# A nanobody against a Mycoplasmatota cupin

The starting design is a 113-residue nanobody whose three binding loops, CDR1 to CDR3, rest against a cupin from Mycoplasmatota. All structures here are modelled, and every verdict on binding is a computed prediction, not a measurement.

Target: MKFYEIYDYQGIGYQKLFHHQNWRVAILNYIDELDMDKLAYVEAHSLTDEVFVLLEGECHLFFVEVKDGIPGEVACLPMKKNVIYKIPMGIYHTHTLSKDAHLLIIEEENTSYENSPRVYMTEELRQKLIKSLEDSKQ

Starting design: DVQLVESGGGLVQPGGSLRLSCAASESLFRRRVMAWYRQGPGEQRELVAVIDPVDITDYADSVKGRFTISRDNAKNMVYLLMSNLRPEDTAVYYCNRIGGSPWGQGTQVTVSS

Numbering is sequential along each chain, with no antibody scheme. CDR1 meets the target's Asp32, Glu33, Lys38, Ala40 and Tyr41. CDR2 faces its Tyr113, Arg118 and Tyr120, while CDR3 reaches Asp37, Ala40, Tyr120 and Met121. Each variant makes replacements in the running best and is compared with it.

## CDR2 and CDR3

Q: The binder's Ile56 packs against target Tyr113, and its Asp58 against Tyr120. What does I56V+D58N do?

A: The variant ranks far worse, with no reliable pose. Either the smaller side chain or the lost charge could be responsible.

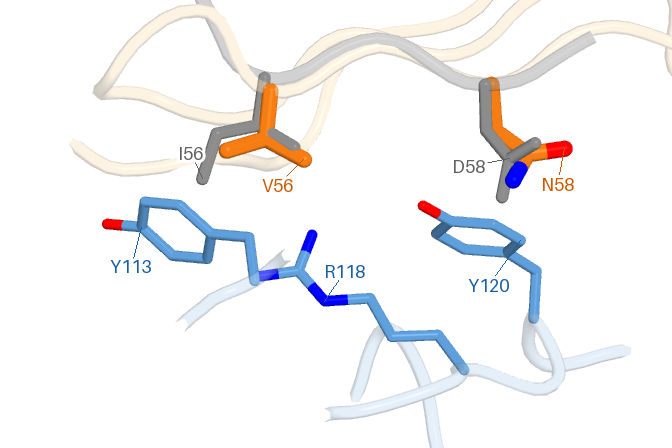
I56V+D58N near target Tyr113, Arg118 and Tyr120, with old side chains gray, new ones orange and target residues blue. The close-ups each come from a single predicted structure, whose polar contacts are dashed; the text follows the consensus of the predictions, so the two can differ.

Q: In CDR3, Ile98 contacts the target's Ala40, Tyr120 and Met121, while Gly99 grazes Arg126. How does I98N+G99Y fare?

A: The calculation strongly disfavors it and cannot place it confidently. Polar asparagine may suit this hydrophobic patch poorly, or tyrosine may crowd the loop.

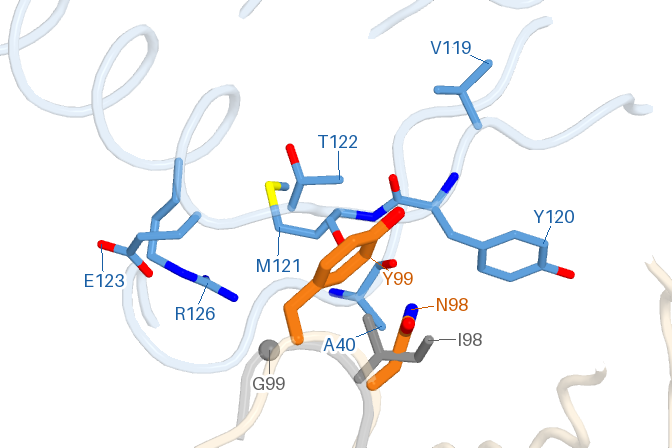
I98N+G99Y overlaid on the earlier pose, near target Ala40, Tyr120, Met121 and Arg126.

Q: Binder Asp55 has no steady contact, and Ile56 leans on target Tyr113. What follows from D55G+I56F?

A: The modelled interaction gets stronger, and this becomes the running best. Gly55 makes no lasting contact, while Phe56 packs against Tyr113. A ring plausibly covers the tyrosine better, though glycine may also relax the loop.

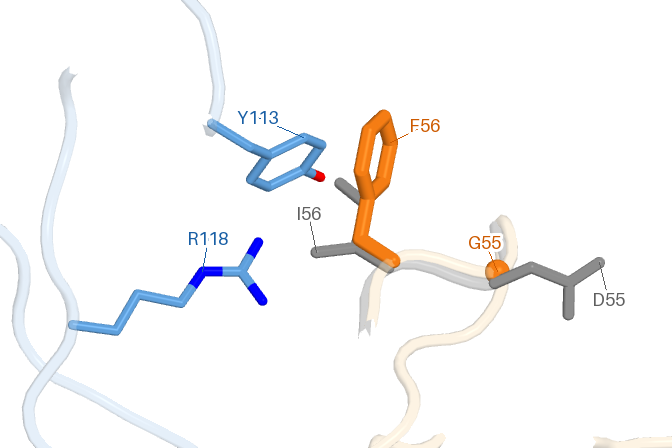
D55G+I56F beside target Tyr113 and Arg118.

Q: The binder's Arg97 lies near the target's like-charged Arg126, and Ile98 touches Ala40 and Met121. What about R97T+I98L?

A: It is predicted to destabilize the complex greatly, and no dependable pose emerges. Any relief of repulsion is apparently outweighed by losing arginine's reach or changing the branching at 98.

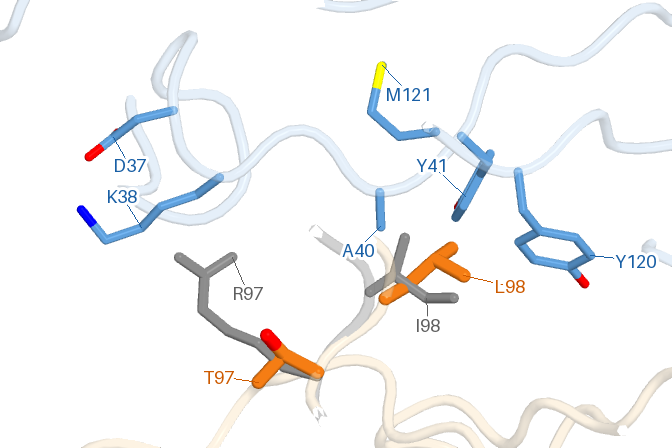
R97T+I98L overlaid on the earlier pose, near target Asp37, Lys38, Ala40 and Met121.

## CDR1 and the neighboring loops

Q: Binder Arg31 forms salt bridges with target Asp32 and Glu33. Binder Arg32 pairs with Asp32 and lies against Lys38. How does R31Y+R32I compare?

A: It ranks far worse, and its placement is uncertain. Removing both positive charges probably leaves the acidic loop without partners.

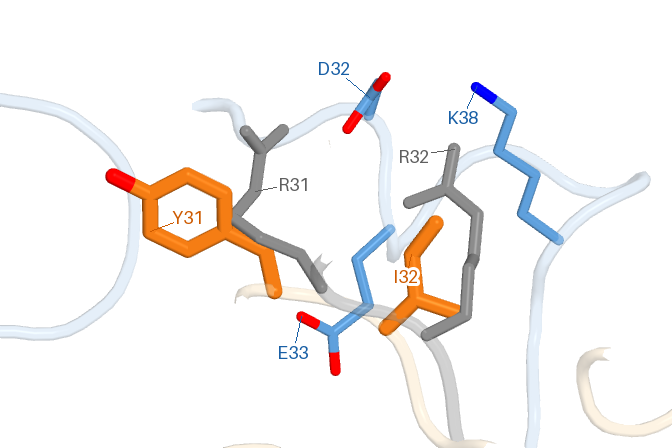
R31Y+R32I near target Asp32, Glu33 and Lys38.

Q: R31L+F56N replaces one of those arginines and the ring against target Tyr113. What happens?

A: The modelled interaction gets weaker. Leu31 only brushes Glu33. Asn56 still touches Tyr113, which gains hydrogen bonds from binder Asp58 and the Thr57 backbone, but these seem not to repay the lost salt bridges and ring.

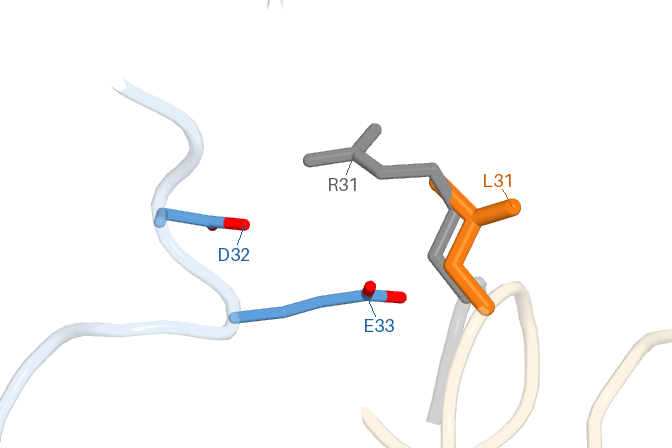
R31L beside target Asp32 and Glu33.

Q: Binder Val33 rests on the target's Ala40 and Tyr41, and Ile98 on Ala40 and Met121. What is the effect of V33G+I98A?

A: The variant is heavily disfavored and has no convincing pose. Trimming both side chains likely strips the hydrophobic cover from Ala40.

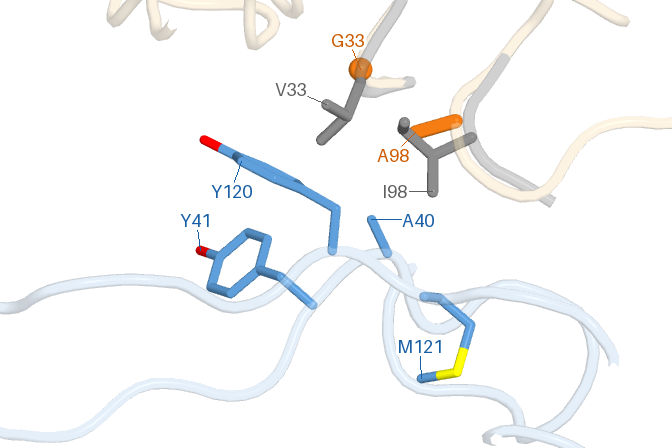
V33G+I98A overlaid on the earlier pose, near target Ala40, Tyr41, Tyr120 and Met121.

Q: Binder Leu28 has no steady partner, while Ile98 sits on target Ala40 and Met121. Where does L28N+I98V rank?

A: It ranks better and is carried forward. Asn28 hydrogen-bonds to target Asp32, and Val98 touches Ala40, Tyr120 and Met121. The binder's Gly99 backbone gains a hydrogen bond to Arg126, although Arg31 loses its bridge to Glu33. The new polar contact, a better-seated CDR3, or both may contribute.

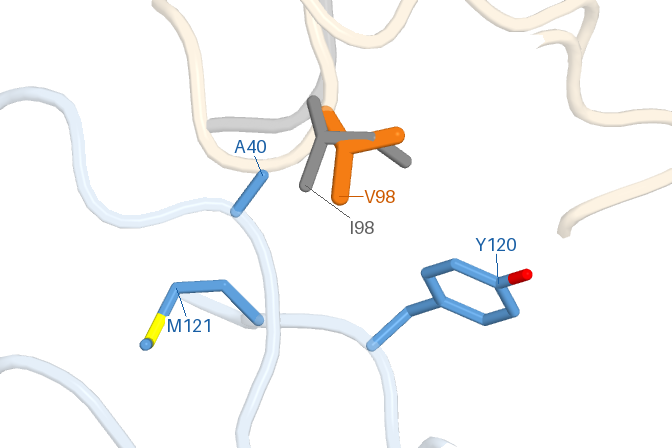
I98V among target Ala40, Tyr120 and Met121.

Q: Binder Arg32 pairs with target Asp32, and Asp58 now hydrogen-bonds to Tyr120. What does R32K+D58Y do?

A: The calculation strongly disfavors it, yielding no trustworthy pose. Lysine keeps the charge but lacks arginine's broad hydrogen-bonding head, and tyrosine may be too bulky at 58.

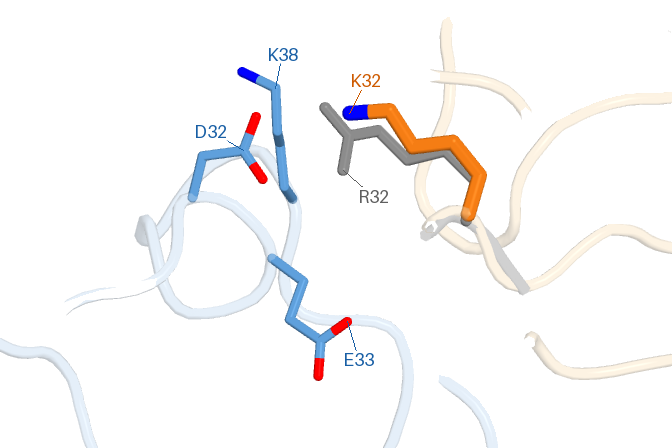
R32K overlaid on the earlier pose, near target Asp32, Glu33 and Lys38.

Q: R32I+V98I replaces the arginine at target Asp32 and enlarges the valine against Ala40, Tyr120 and Met121. What results?

A: A large destabilization is predicted. Ile32 has no steady contact, while Ile98 keeps valine's partners. Binder Val33 leaves Tyr41, and the Gly99 bond to Arg126 disappears. The missing salt bridge is a likely contributor.

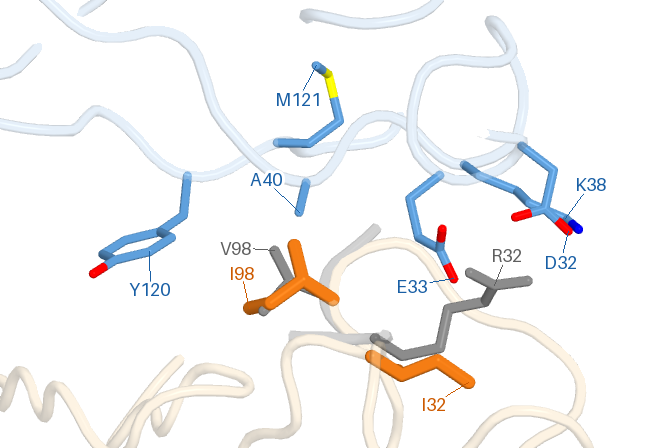
R32I+V98I near target Asp32, Lys38, Ala40, Tyr120 and Met121.

## The tyrosines and the helix edge

Q: Binder Phe56 packs against target Tyr113, and Val98 against Ala40, Tyr120 and Met121. How does F56S+V98I fare?

A: The modelled interaction gets much weaker. Ser56 still touches Tyr113, and binder Thr57 and Asp58 hydrogen-bond to it. However, Ile98 misses Tyr120, and the hydrogen bonds from binder Arg97 to Asp37 and from Gly99 to Arg126 vanish. Isoleucine may shift CDR3, adding to any cost of losing the ring.

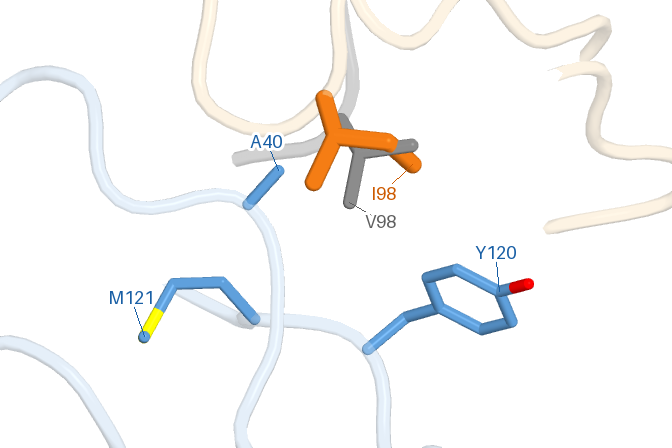
V98I among target Ala40, Tyr120 and Met121.

Q: Binder Val54 touches target Tyr113, and the Gly99 backbone bonds to Arg126 in a target helix. What about V54E+G99A?

A: It is predicted to stabilize the complex and becomes the running best. Glu54 has no steady contact. Ala99 keeps the backbone bond and adds packing against Met121 and Thr122, while binder Arg31 switches from Asp32 to Glu33. The added methyl plausibly fills a small gap, though its effect is not isolated.

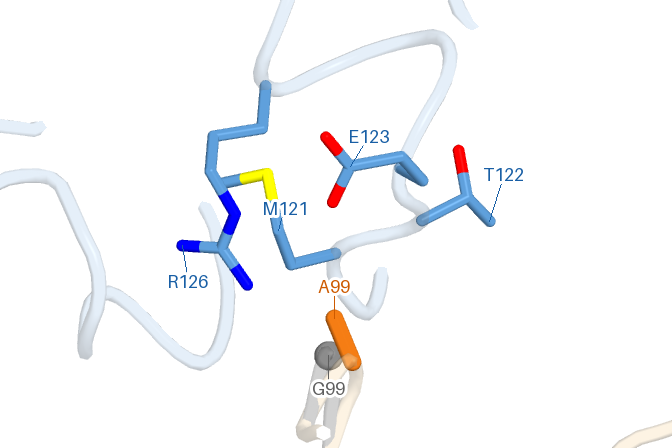
G99A beside target Met121, Thr122, Glu123 and Arg126.

Q: Binder Val33 covers target Ala40 and Tyr41, and Val50 meets Tyr120. How does V33Q+V50G compare?

A: It ranks far worse, without a credible pose. A longer polar side chain and an absent one probably disrupt two compact hydrophobic contacts.

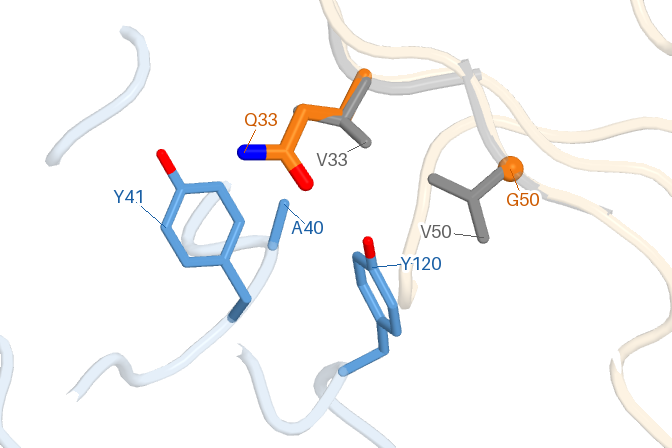
V33Q+V50G overlaid on the earlier pose, near target Ala40, Tyr41 and Tyr120.

## Around the acidic loop

Q: R32I+V50S changes the arginine paired with target Asp32 and the valine on Tyr120. What is the outcome?

A: The calculation disfavors it by a wide margin. Ile32 merely grazes Glu33, and binder Arg31 moves from Glu33 to Asp32. Ser50 hydrogen-bonds to Tyr120, and binder Thr57 and Asp58 to Tyr113. These bonds apparently cannot offset a lost salt bridge and a smaller hydrophobic surface.

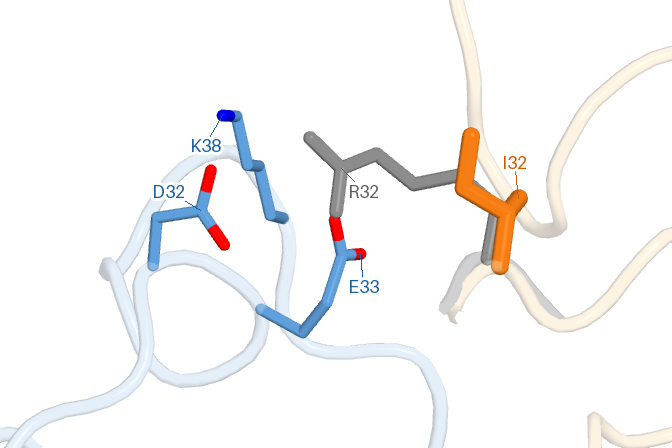
R32I near target Asp32, Glu33 and Lys38.

Q: Binder Arg32 bridges to target Asp32 but also lies near positive Lys38, and Val98 touches Ala40 and Met121. What does R32D+V98Y do?

A: The modelled interaction weakens sharply, and the pose is unresolved. Aspartate could suit Lys38 but would likely repel Asp32, while tyrosine may overfill the patch.

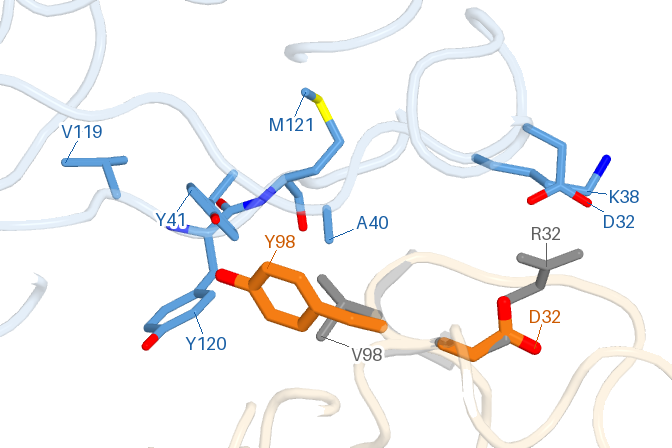
R32D+V98Y overlaid on the earlier pose, near target Asp32, Lys38, Ala40 and Met121.

## What this target wants

The overall best carries L28N+V54E+D55G+I56F+I98V+G99A. It ranks far better than the start and has a confidently predicted interface.

Final design: DVQLVESGGGLVQPGGSLRLSCAASESNFRRRVMAWYRQGPGEQRELVAVIDPEGFTDYADSVKGRFTISRDNAKNMVYLLMSNLRPEDTAVYYCNRVAGSPWGQGTQVTVSS

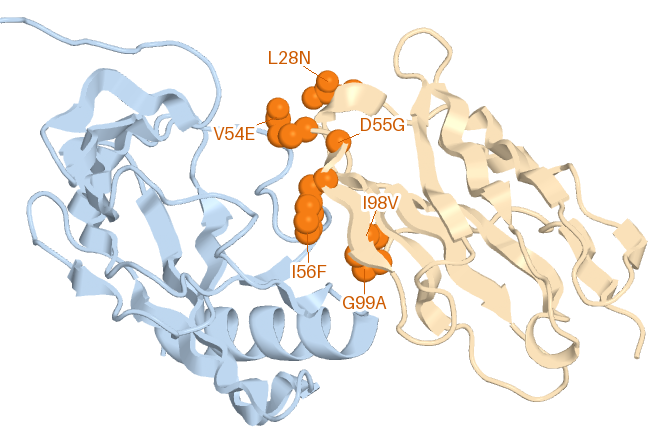
The final complex, with the target pale blue, the binder pale orange and side chains that differ from the start as orange spheres.

At the target's acidic Asp32 and Glu33, the predictions favor binder arginines at 31 and 32, with Asn28 as an added hydrogen-bond donor. Across Ala40, Tyr41, Tyr120 and Met121, they favor compact hydrophobic side chains: valines at 33, 50 and 98, and alanine at 99. Tyr113 appears to suit an aromatic ring at 56.

The best design also retains binder Asp52 against Arg118, Asp58 and framework Leu47 against Tyr120, and Arg97 bonded to the Asp37 backbone. Asp52 and Leu47 are never varied.

Since replacements come in pairs, individual preferences remain inferences. With that caution, the predictions argue against replacing Arg32, putting tyrosine at 98 or 99, or trading hydrophobic packing for polar side chains, even when new hydrogen bonds appear.